# Side-chain swaps in an antibody Fv against an archaeal TIGR04076 family protein

Target, a TIGR04076 family protein from Archaea: MVSFRITVVKVFEPKDVIGKDFIRTNGEPIPKCPFLEETQKFLVDEMLTQPEGFCPHAWYGIFKEIWMLRNGNGYPDWTGENTLFATCPDGIRPVCFKIEKLDHK

Starting Fv, with heavy (HC) and light (LC) chains each numbered sequentially: VH: QVQLVQSGAEVKKPGASVKVSCKAFGYTTIYYLEHWVRQAPGQGLEWVGWIRFSDGKTNYAQKFQGRVTMTRDTSISTAYMELSRLRSDDTAVYYCARDDVLDEEPIIWGQGTMVTVSS VL: DIQMTQSPSSVSASVGDRVTIACRASESVSLWLNWYQQRPGKAPQLLIYAAYVLDSGVPSRFSGSGSGTDFTLTINSLQPEDFATYYCQQEKNQRWTFGGGTKLEIK

Predicted starting complex, target first:
Amino acid sequence: MVSFRITVVKVFEPKDVIGKDFIRTNGEPIPKCPFLEETQKFLVDEMLTQPEGFCPHAWYGIFKEIWMLRNGNGYPDWTGENTLFATCPDGIRPVCFKIEKLDHK
Amino acid sequence: QVQLVQSGAEVKKPGASVKVSCKAFGYTTIYYLEHWVRQAPGQGLEWVGWIRFSDGKTNYAQKFQGRVTMTRDTSISTAYMELSRLRSDDTAVYYCARDDVLDEEPIIWGQGTMVTVSS
Amino acid sequence: DIQMTQSPSSVSASVGDRVTIACRASESVSLWLNWYQQRPGKAPQLLIYAAYVLDSGVPSRFSGSGSGTDFTLTINSLQPEDFATYYCQQEKNQRWTFGGGTKLEIK
Repeated sequence: MVSFRITVVKVFEPKDVIGKDFIRTNGEPIPKCPFLEETQKFLVDEMLTQPEGFCPHAWYGIFKEIWMLRNGNGYPDWTGENTLFATCPDGIRPVCFKIEKLDHK
Repeated sequence: QVQLVQSGAEVKKPGASVKVSCKAFGYTTIYYLEHWVRQAPGQGLEWVGWIRFSDGKTNYAQKFQGRVTMTRDTSISTAYMELSRLRSDDTAVYYCARDDVLDEEPIIWGQGTMVTVSS
Repeated sequence: DIQMTQSPSSVSASVGDRVTIACRASESVSLWLNWYQQRPGKAPQLLIYAAYVLDSGVPSRFSGSGSGTDFTLTINSLQPEDFATYYCQQEKNQRWTFGGGTKLEIK
């Protein structure tokens, strides 16, 4: 059995990415991600189910990395076979994750 | 390597307050939870709560809600736990423990601080 | 908060024995279950996290199993240094609860 741990490493704000707040077309500023906080952790079971409380869009964006780690490929010349970093698809206020493969056998 | 060093032993009277410090040495970020755990003599471990070092957010065990206050000072890499209205059953060793997103080891413990509450 | 029931509260065993310690949660904690070893006068030391993953440097005679509400720590072929107190600890939702502990004593 193989499971994964996802850790929220950094929650960026628009000013971290573009140097200033971004005002939406409706006049309201784009805030930090409201769903995820730095230090937060999630477990992915052997069924590769989206964890409770995880963001669906972030899950979509990182699922391919989890699938690759499950099959033992990883990035051996970068962060290793069992660990990588990935971001959610939000380009103006991304959330950065650490993803770790946990061996169950 | 990060090491957590706690303040020295304290002797207090019932009704007083105690403030225990936990200072980090070595490499660190601010993106971690600092947990506090206590252990009465001959007893098991009891979680008190945590403080998130980056923004000072706290989360306390229900038993301690209203009596415990956790703070931190980012300029000296130090977390604090203050317990008020002390009773004799608050006599325990108080540990800090760090849950750091970047550490190779998932959890690092301080050496413990003995707090004795006696008349 | 989630309650953790640990059994037995103590066990006497000899070097070379196999020992099994049980931990039960009052509600599912998924794999959010850790095991600690504590020697007298020392801080707890992490043995196992995520129910089954050995922490760095932990000997392979230690193993963890279970998920949800029922968990087991197994020590195969006890060594003299294994006589200590063992605690399970859940960390679901970043809130911690410890079991009552199991004191492992030499027979």

All structures and binding effects described here were predicted by computation, and none was measured.

## HC Tyr31 to Gln and HC Asp99 to Ser

In the starting design, the first incumbent, HC Tyr31 in CDR-H1 rested against target Glu38, and HC Asp99 in CDR-H3 formed a salt bridge with target Lys41. Swapping them for Gln and Ser, respectively, was computed to be unfavorable, and the incumbent stayed. The mutant could not be placed reliably on the target. Losing the ring, the charge pair or both may have been responsible.

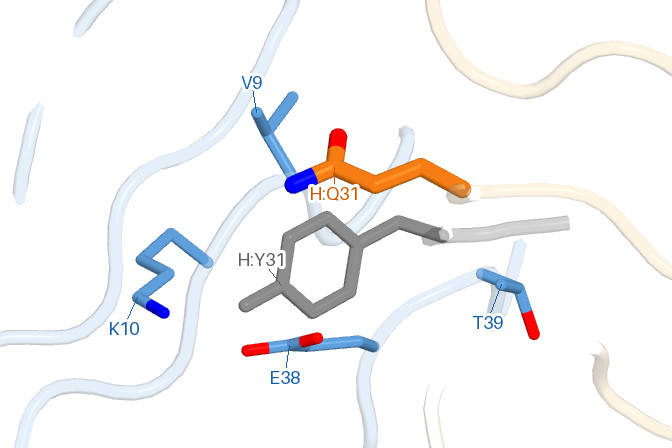
HC Tyr31 (gray) to Gln (orange), with target Val9, Lys10, Glu38 and Thr39 in blue. Here and below, any dashes link polar atoms that lie close in one sampled model; a bond that most other predictions lack is treated as absent in the text.

## HC Arg52 to Glu

HC Arg52 in CDR-H2 made a salt bridge with target Glu37 and leaned on target Thr39. With Glu in its place, the mutant was predicted to bind far more weakly and was dropped. No dependable bound structure emerged, but reversing the charge probably turned attraction to an acidic loop into repulsion.

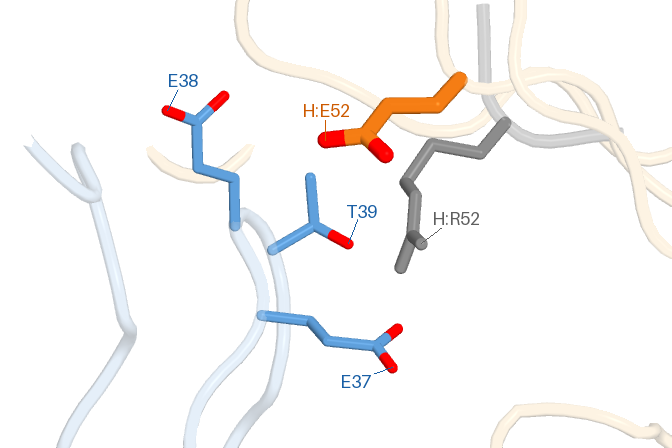
HC Arg52 to Glu, beside target Glu37, Glu38 and Thr39.

## HC Asp103 to Tyr

HC Asp103 in CDR-H3, which only grazed target Lys98, was changed to Tyr. Predicted binding was essentially unchanged, so the incumbent remained. The ring made equally scant contact with the lysine, suggesting that neither a negative charge nor aromatic bulk contributed much here.

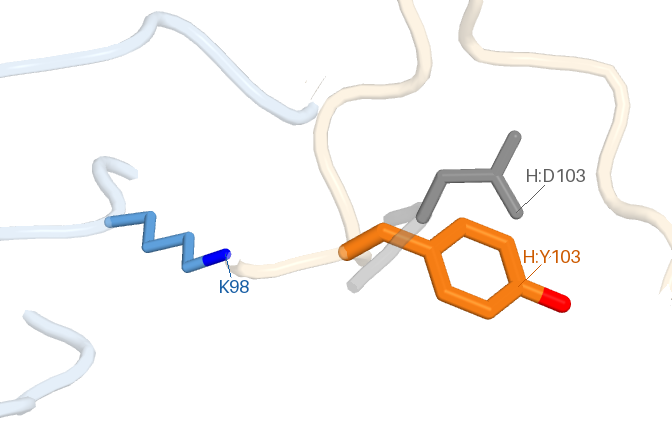
HC Asp103 to Tyr, near target Lys98.

## HC Val101 to Leu

HC Val101 in CDR-H3 sat against target Thr7 and Thr39. Lengthening it to Leu was predicted to be damaging, and Val was kept. The modelled complex was too uncertain to show new contacts. Both residues are hydrophobic, so shape is a plausible cause: compact, beta-branched Val may fit where Leu does not.

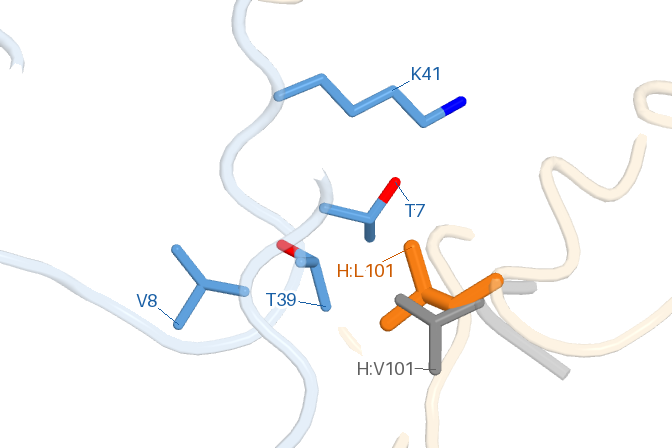
HC Val101 to Leu, with target Thr7, Val8, Thr39 and Lys41.

## HC Lys57 to Thr and LC Tyr52 to Ile

HC Lys57 in CDR-H2, salt-bridged to target Glu37, became Thr. Ile replaced LC Tyr52 in CDR-L2, which hydrogen-bonded to the target's Ser3 and Leu102 backbone and lay against its Asp103 and His104. This mutant was expected to be a weaker binder and was set aside. Its placement was unreliable. Thr cannot form the salt bridge and Ile lacks a hydroxyl, so either swap could have mattered.

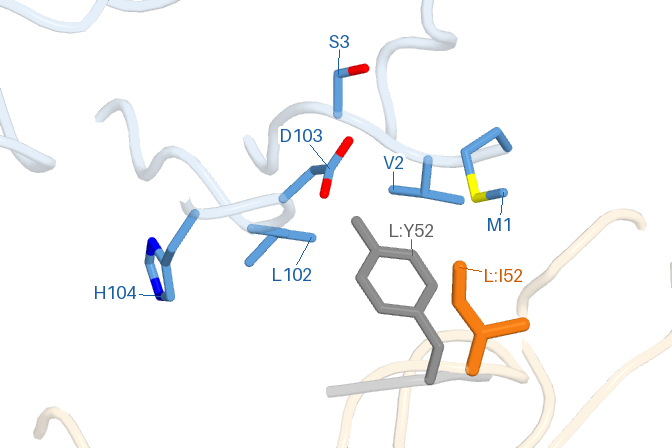
LC Tyr52 to Ile, with target Met1 to Ser3 and Leu102 to His104.

## HC Tyr31 to His and HC Asp103 to Ala

His replaced HC Tyr31, which contacted target Glu38, and Ala replaced HC Asp103, at the edge of target Lys98. The pair was predicted to be tolerated, without displacing the incumbent. The histidine hydrogen-bonded to Glu38, and HC Leu102 gained contact with target Val9. A smaller polar ring may have traded packing for a bond of similar worth, though the swaps were not separated.

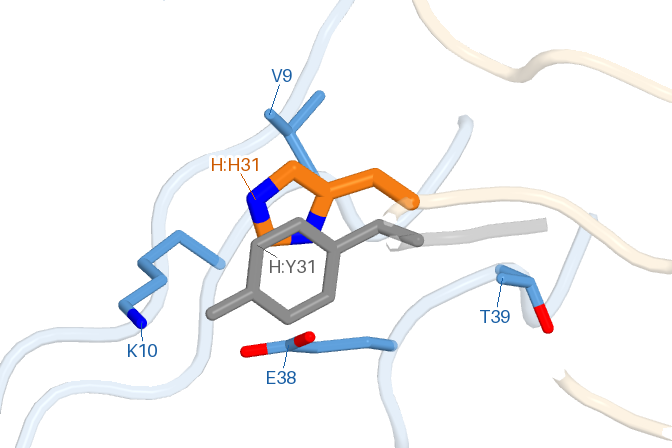
HC Tyr31 to His, near target Val9, Lys10, Glu38 and Thr39.

## LC Leu31 to Gly

LC Leu31 in CDR-L1 made only glancing contact with target Ser3 and Leu43. Cutting it back to Gly was computed to be favorable, and this mutant became the incumbent. Gly stayed marginally in touch with Leu43, while LC Tyr52 lost its hydrogen bond to target Ser3. These contacts do not explain the gain. Less bulk or a freer backbone may have helped the loop settle.

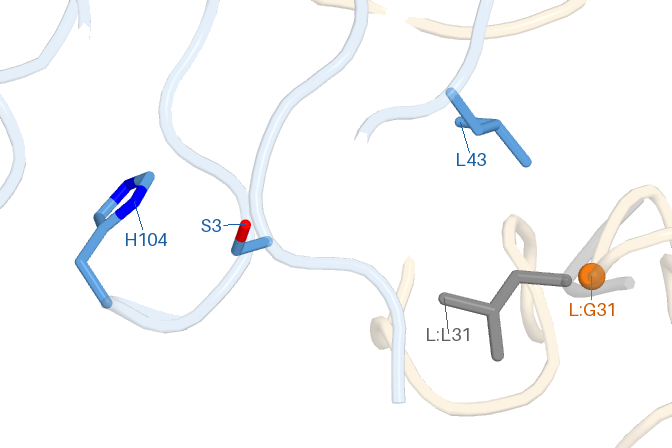
LC Leu31 to Gly, with target Ser3, Leu43 and His104.

## LC Ser30 to Tyr and LC Trp32 to Ile

In CDR-L1, LC Ser30 skimmed target Val2 and Leu43, while LC Trp32 covered target Lys41, Phe42 and Leu43. They became Tyr and Ile, respectively. The mutant was predicted to bind more weakly than the incumbent and was not kept.

The new Tyr touched and hydrogen-bonded to target Glu52, and salt bridges appeared from LC Glu91 to target Lys41 and from LC Lys92 to target Glu52. However, Ile hardly reached the strand that Trp had covered, HC Tyr31 lost contacts with target Lys10 and Glu38, and HC Leu102 left target Phe85. The added polar bonds apparently could not make up for the lost packing.

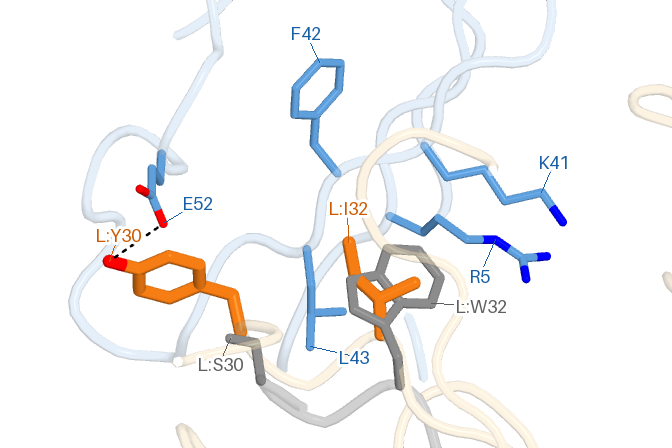
LC Ser30 to Tyr and LC Trp32 to Ile, with target Arg5, Lys41, Phe42, Leu43 and Glu52.

## HC Tyr32 to Ala

HC Tyr32 in CDR-H1, which merely brushed target Thr39, was trimmed to Ala. The swap was predicted to be advantageous and joined LC Gly31 in the incumbent. Ala itself made little contact, but HC Tyr31 now reached target Val9, and HC Ser54 hydrogen-bonded to target Glu38. Removing the ring may have let nearby residues fit more closely.

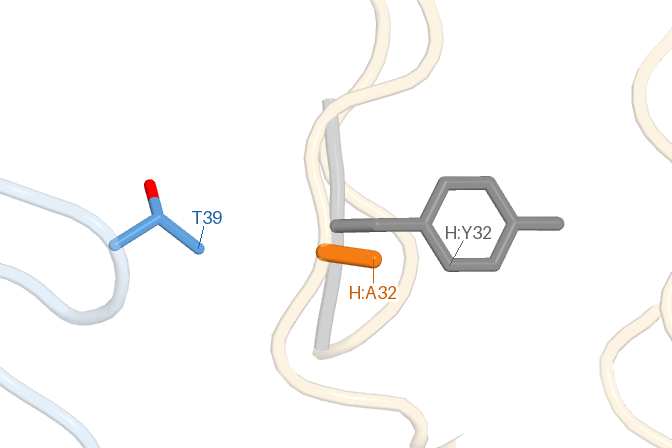
HC Tyr32 to Ala, beside target Thr39.

## HC Asp103 to Ser and LC Trp32 to Phe

HC Asp103, still on the fringe of target Lys98, became Ser, and LC Trp32, lying over target Lys41 to Leu43, became Phe. The result was expected to be a stronger binder, and both swaps were carried forward.

Phe preserved the strand contacts, and Ser remained peripheral. HC Leu102 met target Val9, LC Glu91 formed a salt bridge with target Lys41, and LC Gln94 added a hydrogen bond to target Thr39. A smaller flat ring may have allowed a closer approach, but neither swap can be credited alone.

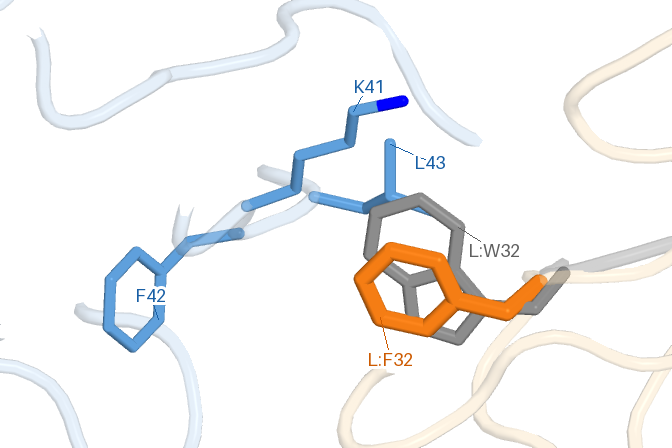
LC Trp32 to Phe, with target Lys41, Phe42 and Leu43.

## HC Tyr31 to Asp

In the new incumbent, HC Tyr31 lay across target Val9, Lys10 and Glu38. A swap to Asp was computed to be unfavorable, so Tyr stayed. Asp retained the Val9 contact but brought its carboxylate close to Glu38. Repulsion and reduced packing probably both contributed.

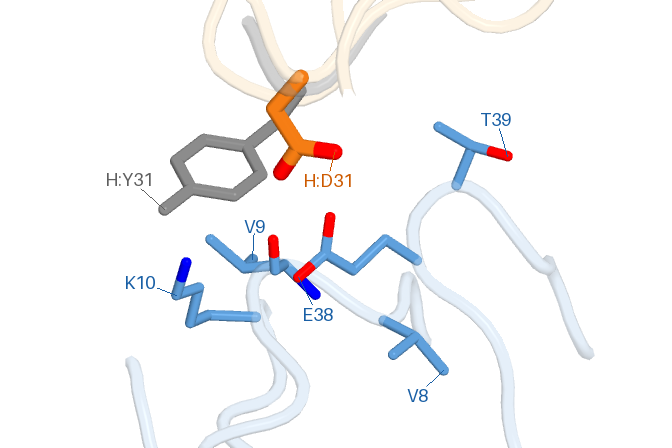
HC Tyr31 to Asp, near target Val8 to Lys10, Glu38 and Thr39.

## HC Tyr31 to Trp

The same HC Tyr31, spanning target Val9, Lys10 and Glu38, was enlarged to Trp. Computed binding stayed about level, and the incumbent held. Trp kept that packing and hydrogen-bonded to Glu38 and the Val9 backbone, while LC Gln94 lost a hydrogen bond to target Thr39. Either aromatic side chain seemed sufficient to cover this patch.

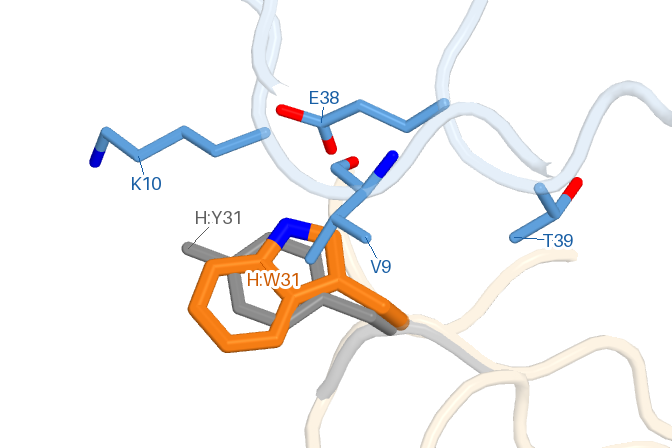
HC Tyr31 to Trp, with target Val9, Lys10, Glu38 and Thr39.

## LC Phe32 to Tyr and LC Tyr52 to Asn

Tyr replaced LC Phe32, which sat on target Lys41 to Leu43. Asn replaced LC Tyr52, which by now rested on target Met1 and Val2 and hydrogen-bonded to the Val2 backbone. Together the swaps were predicted to be neutral, and neither was adopted.

LC Tyr32 contacted target Phe42 and Leu43 and bonded to the Leu43 backbone, while LC Asn52 hydrogen-bonded to target His104. LC Ala50 reached target Leu43 and LC Gln94 reached target Gln40, but the salt bridge from LC Glu91 to target Lys41 disappeared. Gains and losses may have cancelled.

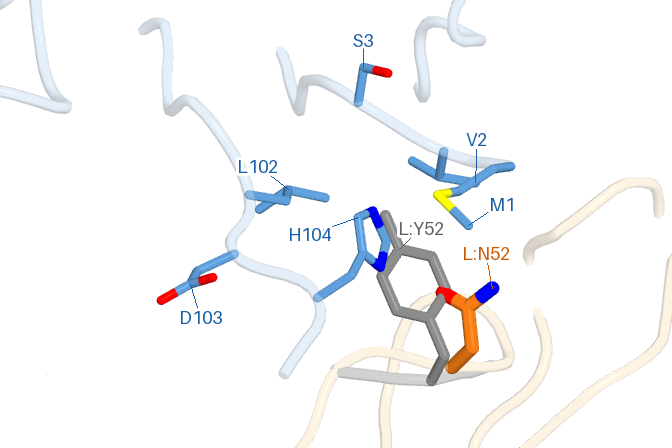
LC Tyr52 to Asn, with target Met1 to Ser3 and Leu102 to His104.

## HC Arg52 to Gly

Besides pairing with target Glu37, HC Arg52 now hydrogen-bonded to the target's Glu38 backbone and lay along Glu38 and Thr39. Replacing it with Gly was predicted to be severely damaging, and the mutant was discarded. Gly had no stable contact with the target, and HC Tyr31 also lost its packing against Glu38. The arginine appeared to anchor this loop for neighboring residues too.

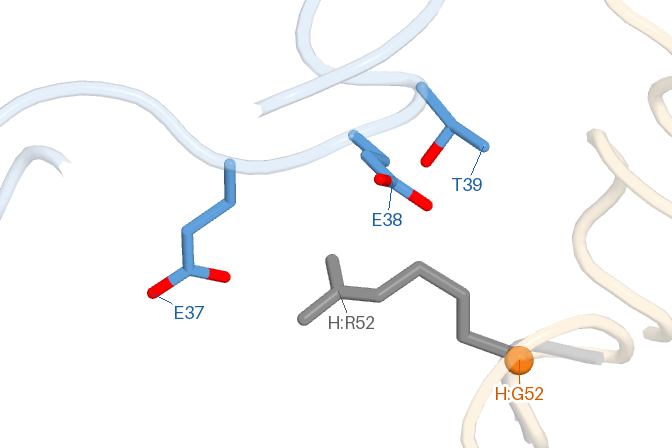
HC Arg52 to Gly, beside target Glu37, Glu38 and Thr39.

## LC Val53 to Glu

LC Val53 in CDR-L2, in contact with target Leu102, was swapped for Glu. The change made no appreciable difference to predicted binding, and Val remained. Glu extended along target Leu102 to His104 and hydrogen-bonded to the backbone of target Asp103 and His104, but LC Tyr52 let go of target Val2. Contact with one end of the target seemed to have been exchanged for contact with the other.

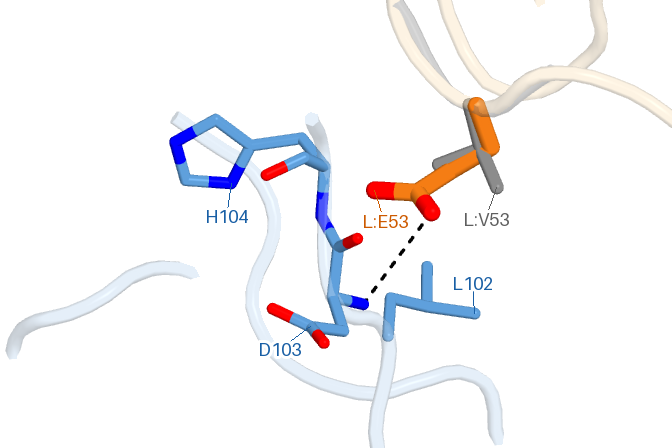
LC Val53 to Glu, with target Leu102, Asp103 and His104.

## HC Arg52 to Tyr

HC Arg52, engaged with target Glu37, Glu38 and Thr39, was changed to Tyr. This mutant was expected to be a weaker binder, leaving the incumbent in place. The ring lay against Glu38 and Thr39 and hydrogen-bonded to Glu38, but the salt bridge was gone, and HC Tyr31 lost its packing with target Val9, Lys10 and Glu38. Keeping some loop contact without adding negative charge may explain why Tyr cost less than Gly or Glu.

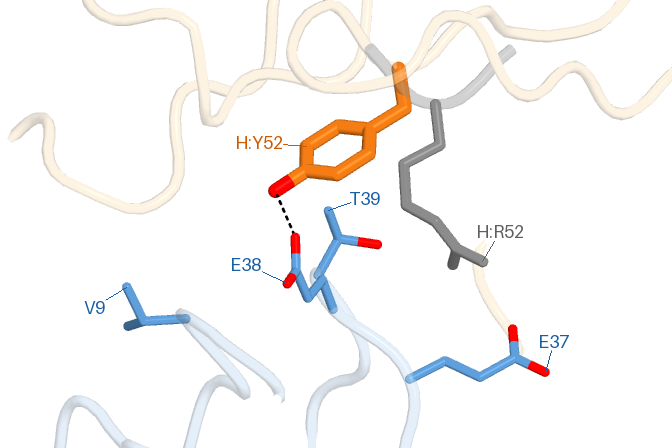
HC Arg52 to Tyr, near target Val9, Glu37, Glu38 and Thr39.

## LC Tyr52 to Lys

Lys replaced LC Tyr52, which touched target Met1 and Val2 and bonded to the Val2 backbone. The swap was predicted to be tolerated but brought no gain and was not retained. Lys contacted only Met1, suggesting that the interactions with Val2, at a possibly mobile chain end, were worth little.

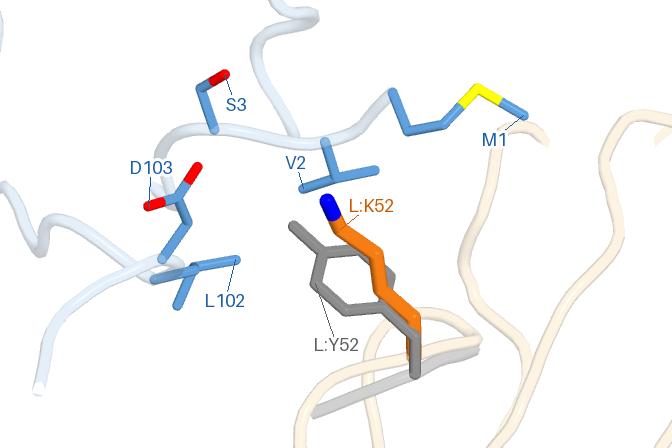
LC Tyr52 to Lys, with target Met1 to Ser3, Leu102 and Asp103.

## The design with HC Ala32, HC Ser103, LC Gly31 and LC Phe32

The best design in the series combined HC Tyr32 to Ala, HC Asp103 to Ser, LC Leu31 to Gly and LC Trp32 to Phe. It was predicted to bind far more tightly than the starting Fv, and its interface was modelled with confidence.

Its sequence: VH: QVQLVQSGAEVKKPGASVKVSCKAFGYTTIYALEHWVRQAPGQGLEWVGWIRFSDGKTNYAQKFQGRVTMTRDTSISTAYMELSRLRSDDTAVYYCARDDVLSEEPIIWGQGTMVTVSS VL: DIQMTQSPSSVSASVGDRVTIACRASESVSGFLNWYQQRPGKAPQLLIYAAYVLDSGVPSRFSGSGSGTDFTLTINSLQPEDFATYYCQQEKNQRWTFGGGTKLEIK

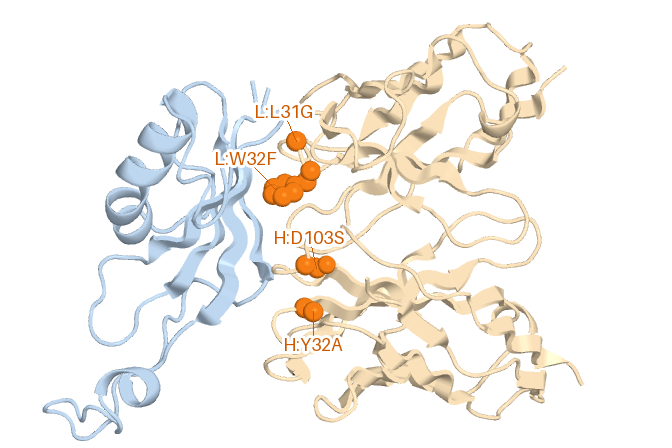
The whole final complex, with the target in pale blue, the binder in pale orange and side chains that differ from the start as orange spheres.

## What this target wants from a binder

The predictions favored positive charge facing the target's acidic loop at Glu37 and Glu38. HC Arg52 was the clearest requirement, since Tyr was unfavorable and Gly and Glu much more so. HC Lys57 also paired with Glu37, and HC Ser54 bonded to Glu38. At HC position 31, an aromatic ring suited target Val9, Lys10 and Glu38, with Tyr and Trp about equal and Asp worse.

Along the target's strands, the models favored close-fitting nonpolar side chains. HC Val101, preferred over Leu, met target Thr7, Val9 and Thr39, with HC Leu33 on Thr39 and HC Leu102 on Val9 and Phe85. An aromatic ring at LC position 32 covered target Lys41 to Leu43, while HC Asp99 and LC Glu91 balanced the charge of Lys41. The evidence for LC position 32, HC Lys57 and HC Asp99 came only from paired swaps, and HC Leu33, HC Ser54, HC Leu102 and LC Glu91 were never varied.

Beside these contacts, the predictions favored small residues at LC position 31 and HC position 32, where larger ones had scarcely reached the target. HC position 103 and LC positions 52 and 53 were more permissive. The changes to avoid, by these predictions, were acids facing the acidic loop, loss of the anchoring Arg, a longer side chain at HC position 101, and polar bonds gained at the expense of strand packing.